# Designing a minibinder for a tapeworm LYR motif-containing protein 9

The target is LYR motif-containing protein 9 from Cyclophyllidea, an order of tapeworms; the sequence may be one domain of it.

Target sequence: MNPNLPQTPLRLYAYLLRKVRLLPVEARPYYTNYIRQNFRQHADEDDPENIKIMIATAISDMDWLLAKYSKQKNR

Starting minibinder: DEEEEEEESKEEIRILIKTLREILEIFMDILIRILEKADDDDDDDDNEKIFEILLNIMEYIQEVMKELKKKLQ

Predicted structure:
Amino acid sequence: MNPNLPQTPLRLYAYLLRKVRLLPVEARPYYTNYIRQNFRQHADEDDPENIKIMIATAISDMDWLLAKYSKQKNR
Amino acid sequence: DEEEEEEESKEEIRILIKTLREILEIFMDILIRILEKADDDDDDDDNEKIFEILLNIMEYIQEVMKELKKKLQ
């Protein structure tokens, strides 16, 4: 996979939305709505340090989530 | 007069920022819908191109919003 990680909040949200498609169908609505609401709450965030923290945290949480659902299936 | 004119200008900027944010929310919903359609279609290079075009437009809108916010400070 291309290690092209998002550098902006918008690219982060696009990245997360694409990753949600890897989740089981029943989980997708919850996380899609979560991402949408997070975007609405943080659309005005301009502090570079807060943006970096938001991006790093969100990527880590998504990786953990995907790994969790991957373990639930047979390999 | 100078202070009053400055406040009118800042109010116009606040309205524009609010409008641009509403546009971003609409575009976000469109991006979500494109991804949902991609699940139903096998593959569509056009959908991926449209997704990237919209994302680029959203990034431009955010750049404009950043410049406008600087004028409020």

Every structure and outcome below comes from a computer prediction, and none has been tested in the laboratory.

## Leu24Ala + Ile32Thr + Glu36Gln + Lys69Arg

What happens when two greasy residues on the binder's first helix shrink or turn polar, while two charged positions change as well? Leu24 rests against the target's Phe39, and Ile32 sits among the target's Leu17, Thr32 and Arg36. Glu36 only grazes the target's Arg21. On the second helix, Lys69 forms a salt bridge with the target's Asp44.

Result: this candidate is strongly disfavored by the calculation, and the starting design remains the incumbent. Ala24 has no lasting contact, Thr32 swaps its packing for a hydrogen bond to the target's Tyr13, and Arg69 loses the salt bridge. The likely cost is lost nonpolar contact, though the four mutations cannot be separated.

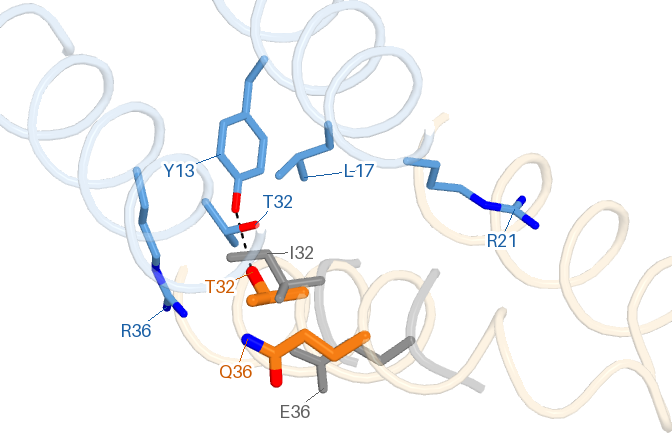
Ile32Thr and Glu36Gln near the target's Tyr13, Leu17, Arg21, Thr32 and Arg36, with the old side chains in gray, the new ones in orange and the target in blue. Dashes in these pictures mark polar contacts in a single prediction; the discussion ignores those that don't recur across predictions.

## Glu36Gly + Met58Tyr + Glu59Arg + Lys69Tyr

Can the second helix take two tyrosines and a reversed charge, alongside a glycine in the first? Met58 covers the target's Leu10, Glu59 pairs with the target's Arg11, and Lys69 pairs with the target's Asp44. Glu36 has only its slight contact with Arg21.

Result: the calculation strongly disfavors it, and the incumbent stays. The binder is no longer placed reliably, so no new contacts can be read. Arg59 would put a positive charge near the target's Arg11, a plausible source of repulsion.

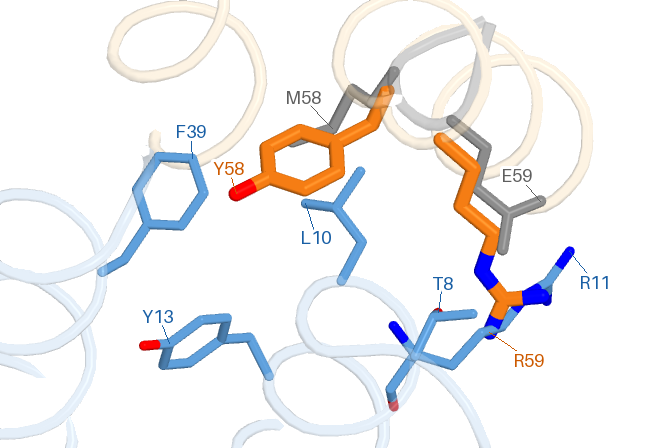
Met58Tyr and Glu59Arg laid onto the earlier design's pose, near the target's Thr8, Leu10, Arg11, Tyr13 and Phe39.

## Ile32Phe + Leu55Pro

Is there room for an aromatic ring at position 32, and for a proline in the middle of the second helix? Ile32 nestles against the target's Leu17, Thr32 and Arg36; Leu55 covers the target's Leu10, Arg11 and Ala14.

Result: strongly disfavored by the calculation, leaving the incumbent unchanged. Again the predicted placement is unreliable. Proline tends to break helices, which probably matters here, but the effect of Phe32 cannot be isolated.

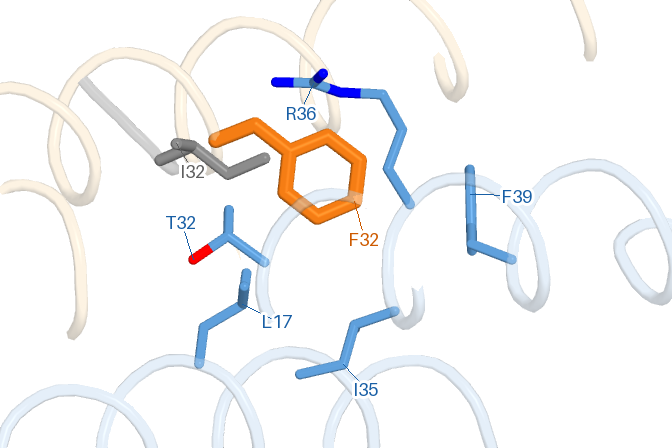
Ile32Phe near the target's Leu17, Thr32, Ile35, Arg36 and Phe39.

## Asp29Ser + Leu35Phe

Does the first helix need its acid at position 29, and would a ring serve at position 35? Asp29 forms a salt bridge with the target's Arg36, while Leu35 lies against the target's Leu17 and Arg18.

Result: the calculation disfavors this candidate, so the incumbent holds. Phe35 keeps both of its predecessor's neighbors, but Ser29 merely brushes Arg36. Serine carries no charge to pair with arginine, a likely part of the loss.

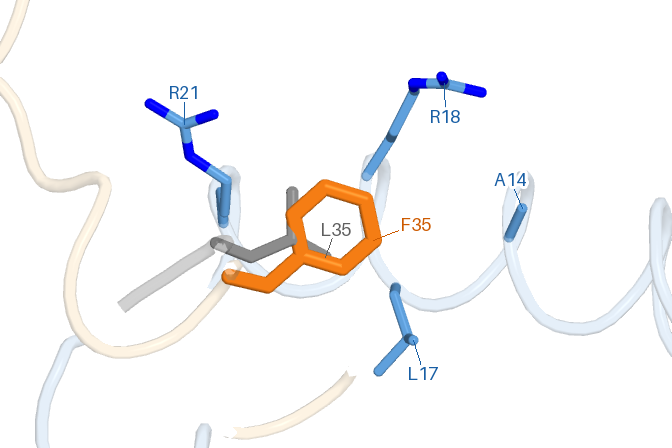
Leu35Phe near the target's Ala14, Leu17, Arg18 and Arg21.

## Met28Ala + Leu55Phe

What if one helix gives up bulk while the other gains it? Met28, on the first helix, touches the target's Tyr13 and Phe39. Leu55, on the second, covers the target's Leu10, Arg11 and Ala14.

Result: favored by the calculation, and both mutations carry forward in a new incumbent. Ala28 still touches Tyr13 and Phe39, and its backbone now hydrogen-bonds to Tyr13. Phe55 keeps all three of its neighbors. The binder's Glu25 and Asp29 gain salt bridges with the target's Arg40, while Glu52 and Asn56 lose their bonds to Arg11. One reading is that the smaller Ala28 permits a closer approach.

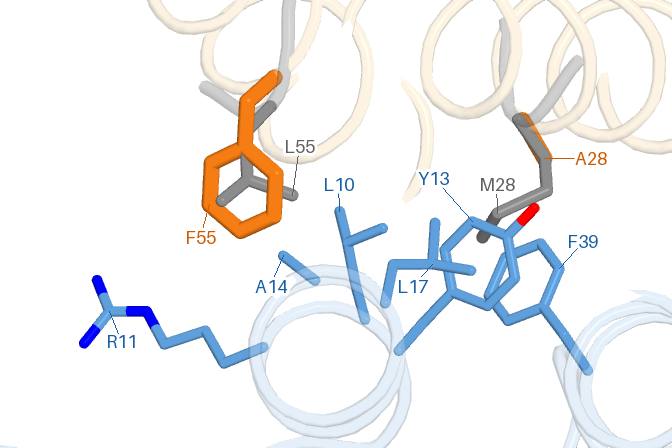
Met28Ala and Leu55Phe near the target's Leu10, Arg11, Tyr13, Ala14, Leu17 and Phe39.

## Glu25Leu + Leu35Tyr + Asp39Glu + Met65Ser

Can the first helix trade a charge for grease at position 25 and gain a polar ring at 35? Glu25 forms a salt bridge with the target's Arg40, and Leu35 lies against Leu17 and Arg18. Asp39 pairs with the target's Arg21 and Arg28, and Met65, on the second helix, lightly meets Asp44.

Result: disfavored by the calculation; the incumbent is kept. Tyr35 gains a hydrogen bond to Arg18, and its backbone makes another to Arg21. However, Leu25 has no charge to offer Arg40, Glu39 keeps only the Arg28 salt bridge, and Ser65 loses contact. The weakened charge pairing may outweigh what Tyr35 adds.

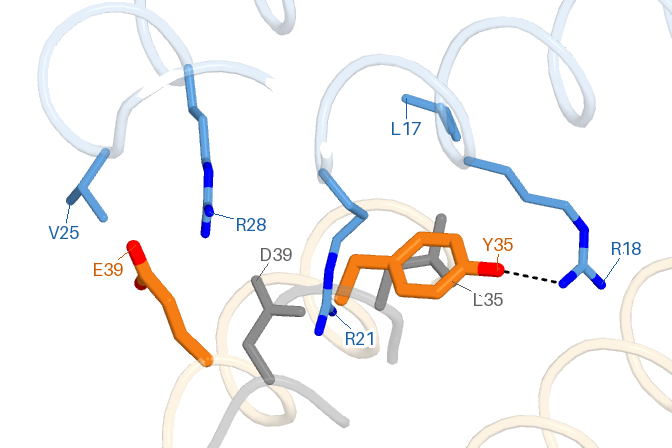
Leu35Tyr and Asp39Glu near the target's Leu17, Arg18, Arg21, Val25 and Arg28.

## Leu31Gln + Phe51Val

How much do a leucine on the first helix and a phenylalanine on the second matter? Leu31 has a marginal contact with the target's Tyr13, whereas Phe51 fits against the target's Ala14 and Arg18.

Result: strongly disfavored by the calculation, with no change of incumbent. No trustworthy placement emerges. Both mutations reduce nonpolar surface, which may be why, but their shares are unknown.

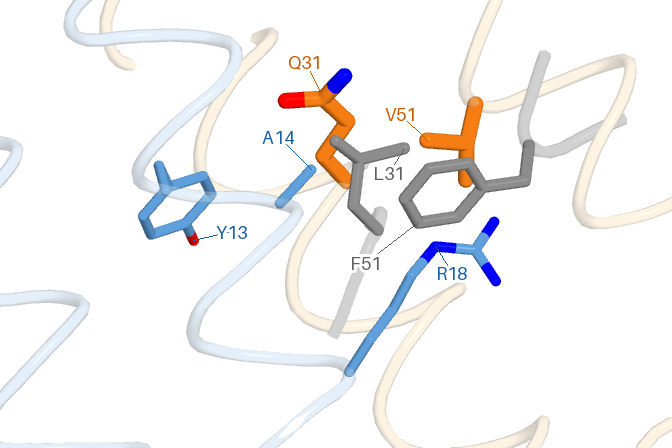
Leu31Gln and Phe51Val near the target's Tyr13, Ala14 and Arg18.

## Leu31Met + Phe51Met

Would flexible, still greasy methionines suit the same two positions? The old residues are again Leu31, near the target's Tyr13, and Phe51, against Ala14 and Arg18.

Result: the calculation strongly disfavors the pair, and the incumbent survives. Met31 makes a fuller contact with Tyr13, and the binder's Met58 reaches the target's Phe39, but Met51 loses Ala14 and only skims Arg18. Losing the flat ring at position 51 is a plausible cause.

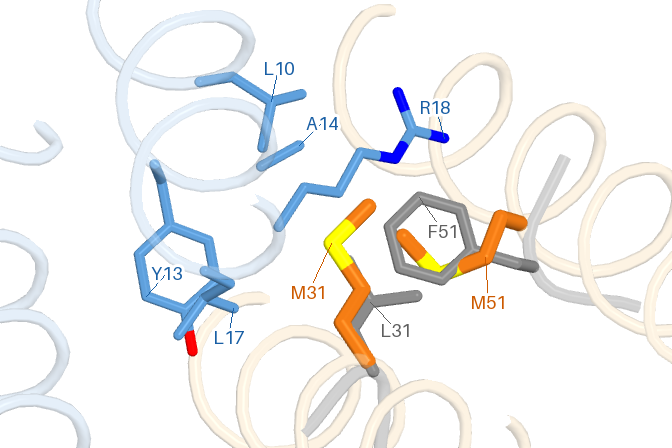
Leu31Met and Phe51Met near the target's Leu10, Tyr13, Ala14, Leu17 and Arg18.

## Glu25Asp + Gln62Leu + Met65Arg + Lys69Arg

Can the second helix gain both grease and positive charge while position 25 keeps a shorter acid? Glu25 pairs with the target's Arg40, Gln62 touches Leu10, and Met65 lightly meets Asp44. Lys69 forms salt bridges with the target's Asp44 and Asp46.

Result: favored by the calculation, and all four mutations enter the new incumbent. Asp25 keeps its salt bridge, Leu62 adds contact with the target's Ala43, and Arg65 forms a new salt bridge with Asp44. Arg69 retains both of its acidic partners. Extra positive charge facing the target's acids is a likely benefit, although the binder's Asp29 loses its link to Arg40.

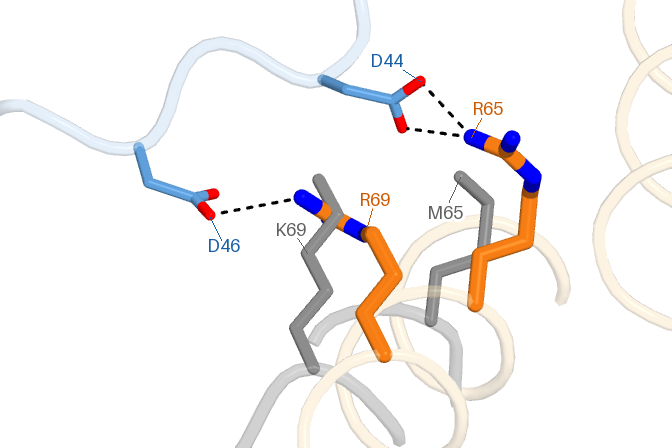
Met65Arg and Lys69Arg near the target's Asp44 and Asp46.

## Asp42Pro + Asn47Leu

Can mutations away from the interface matter? Asp42 lies in the loop between the binder's helices, and Asn47 at the start of the second helix. Neither has a lasting contact with the target.

Result: the calculation favors this candidate, which becomes the incumbent with both mutations. Pro42 and Leu47 do not touch the target either, so the contacts do not explain the gain. Proline's stiffness may help hold the loop in shape.

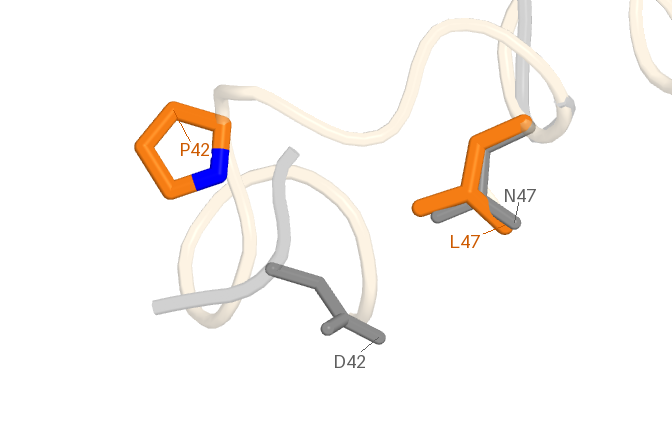
Asp42Pro and Asn47Leu, with the old binder laid onto the new pose and no target residue close enough to be drawn.

## Asp29Glu + Ile32Leu

Do two conservative swaps on the first helix go unnoticed? Asp29 forms a salt bridge with the target's Arg36, and Ile32 contacts Leu17, Thr32 and Arg36.

Result: strongly disfavored by the calculation; the incumbent stands. Glu29 keeps its salt bridge, but Leu32 loses Arg36. Elsewhere, the binder's Asp39 releases Arg28 and Phe51 leaves Ala14. The altered side-chain shapes may fit less well, though the listed contacts only partly account for so large a drop.

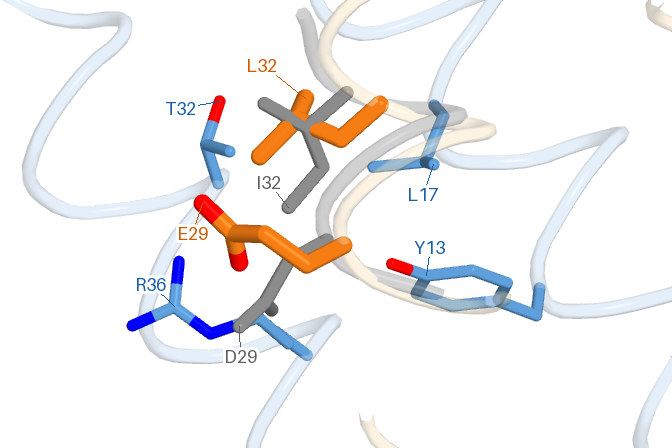
Asp29Glu and Ile32Leu near the target's Tyr13, Leu17, Thr32 and Arg36.

## Ile32Asn + Phe55Val

Can a polar residue replace Ile32 while Phe55 is trimmed? Ile32 touches the target's Leu17, Thr32 and Arg36; Phe55 covers Leu10, Arg11 and Ala14.

Result: neither favored nor disfavored by the calculation, and the incumbent stays. Asn32 loses Arg36 and Val55 loses Ala14. In return, the binder's Glu52 regains a salt bridge with Arg11, and the backbone of Asp25 hydrogen-bonds to Arg36. These polar gains may offset the lost packing.

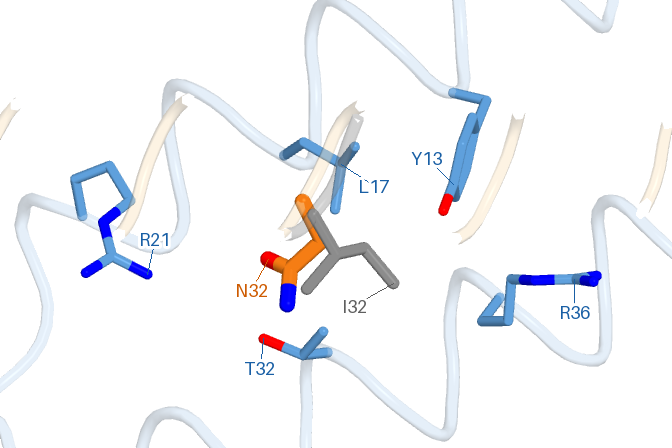
Ile32Asn near the target's Tyr13, Leu17, Arg21, Thr32 and Arg36.

## Arg21Tyr + Glu36Ser + Glu48Asp + Leu62Phe

What if both ends of the interface change at once? Arg21 hydrogen-bonds to the backbone of the target's Arg40, despite their like charges. Glu36 skims the target's Arg21, Glu48 pairs with Arg18, and Leu62 covers Leu10 and Ala43.

Result: the calculation strongly disfavors it, and the incumbent remains. Tyr21 rests on Arg40, but Asp48 loses its salt bridge and Phe62 loses Leu10. The binder's Leu24 and Ala28 also part from the target's Phe39. Aspartate is shorter than glutamate, which may explain the loss at 48, but not the whole outcome.

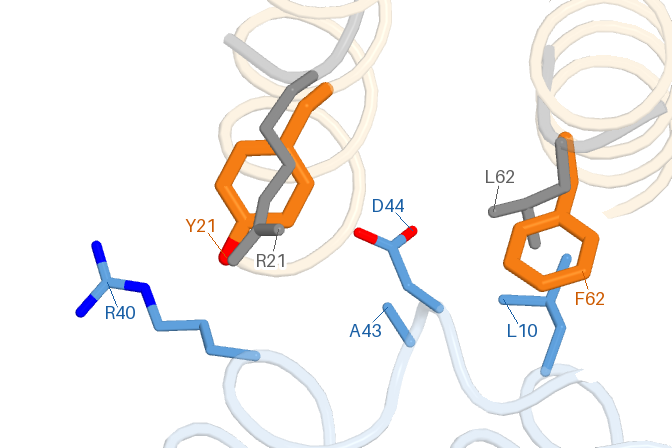
Arg21Tyr and Leu62Phe near the target's Leu10, Arg40, Ala43 and Asp44.

## Met58Tyr + Glu59Tyr

Can neighboring tyrosines work on the second helix? Met58 touches the target's Leu10 and Phe39, while Glu59 forms a salt bridge with Arg11.

Result: strongly disfavored by the calculation, so nothing carries forward. The binder's placement becomes unreliable. Tyr59 cannot supply the negative charge that Arg11 had as a partner, a probable contributor.

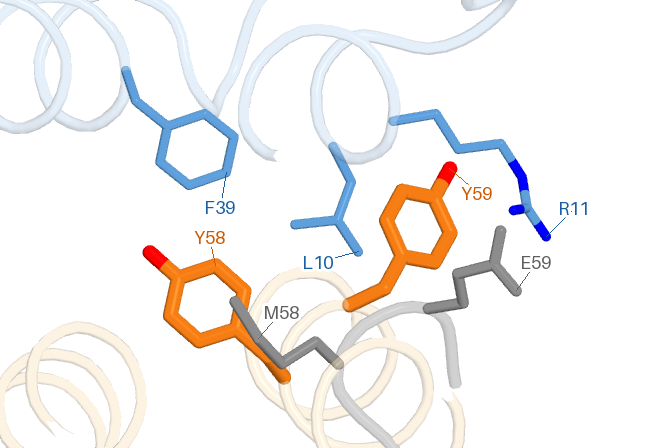
Met58Tyr and Glu59Tyr near the target's Leu10, Arg11 and Phe39.

## Leu31Phe + Phe51Leu

Can the ring move from the second helix to the first? Leu31 touches the target's Tyr13, and Phe51 covers Ala14 and Arg18.

Result: strongly disfavored by the calculation; the incumbent is retained. Phe31 turns to Ala14 and Leu17, while Leu51 has no lasting contact. The binder's Asp39 also loses Arg28. Leucine is probably too small to replace the ring at 51.

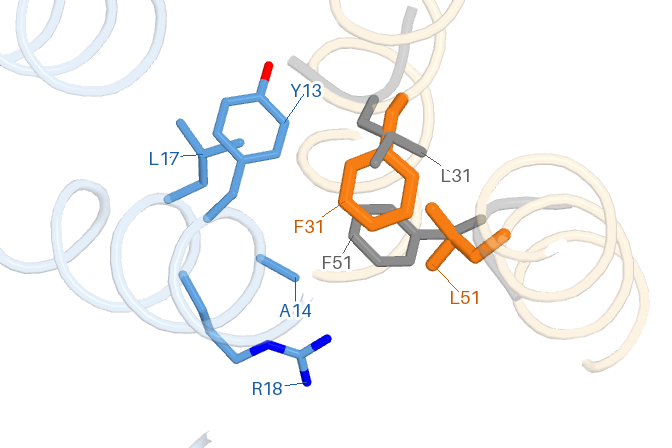
Leu31Phe and Phe51Leu near the target's Tyr13, Ala14, Leu17 and Arg18.

## Ile32Met + Arg69Leu

Can a longer greasy chain serve at 32, and an uncharged one at 69? Ile32 contacts Leu17, Thr32 and Arg36, and Arg69 forms salt bridges with the target's Asp44 and Asp46.

Result: disfavored by the calculation, and the incumbent is unchanged. Met32 loses Arg36, and Leu69 has no lasting contact. Removing a positive charge that faces two acids is the likelier cost.

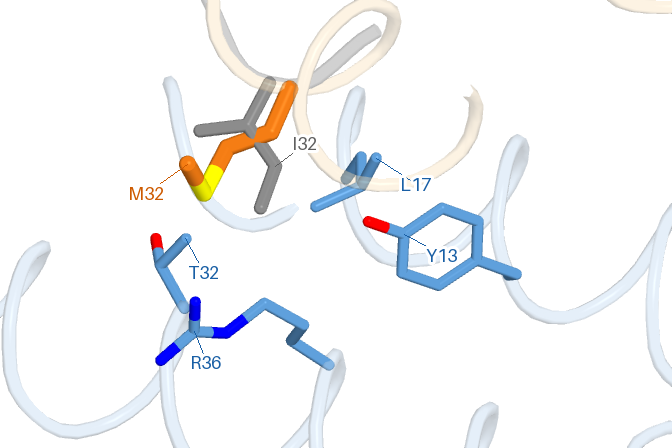
Ile32Met near the target's Tyr13, Leu17, Thr32 and Arg36.

## The final design

The overall best is the candidate that introduced Asp42Pro + Asn47Leu. It also carries Met28Ala, Leu55Phe, Glu25Asp, Gln62Leu, Met65Arg and Lys69Arg, and the calculation strongly favors it over the start.

Final minibinder: DEEEEEEESKEEIRILIKTLREILDIFADILIRILEKADDDPDDDDLEKIFEILFNIMEYILEVRKELRKKLQ

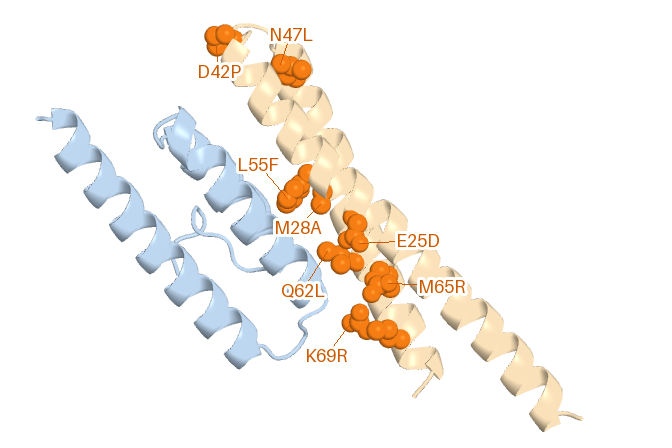
The whole final complex, with the target in pale blue, the binder in pale orange and the side chains that differ from the start as orange spheres.

## What this target wants from a binder

No mutation was tried alone, so these lessons are what the predictions favor, not proven rules.

The first helix needs acids facing the target's arginines: Asp25 toward Arg40, Asp29 toward Arg36, and Asp39 toward Arg21 and Arg28. Candidates that neutralize 25 or 29, or lengthen 29 or 39, are disfavored. Between these acids, the predictions favor keeping Leu24, Leu31, Ile32 and Leu35, with small Ala28 beside Tyr13 and Phe39. Position 32 is the least clear: Thr, Phe, Leu and Met all appear in disfavored candidates, yet Asn appears in a neutral one.

The second helix needs a greasy stripe against Leu10, Ala14 and the nearby arginines. Phe51 is the best choice tried, since Val, Met and Leu all fare badly there, though always alongside a change at 31. Phe55 suits its place, Val may be tolerated, and proline is best avoided. Met58 and Leu62 complete the stripe. Glu48 and Glu59 should stay acidic, facing Arg18 and Arg11.

At the far end of that helix, Arg65 and Arg69 suit the target's Asp44 and Asp46, and uncharged replacements at either position appear only in disfavored candidates. Finally, the loop deserves attention too: a favored candidate can come from residues that never touch the target.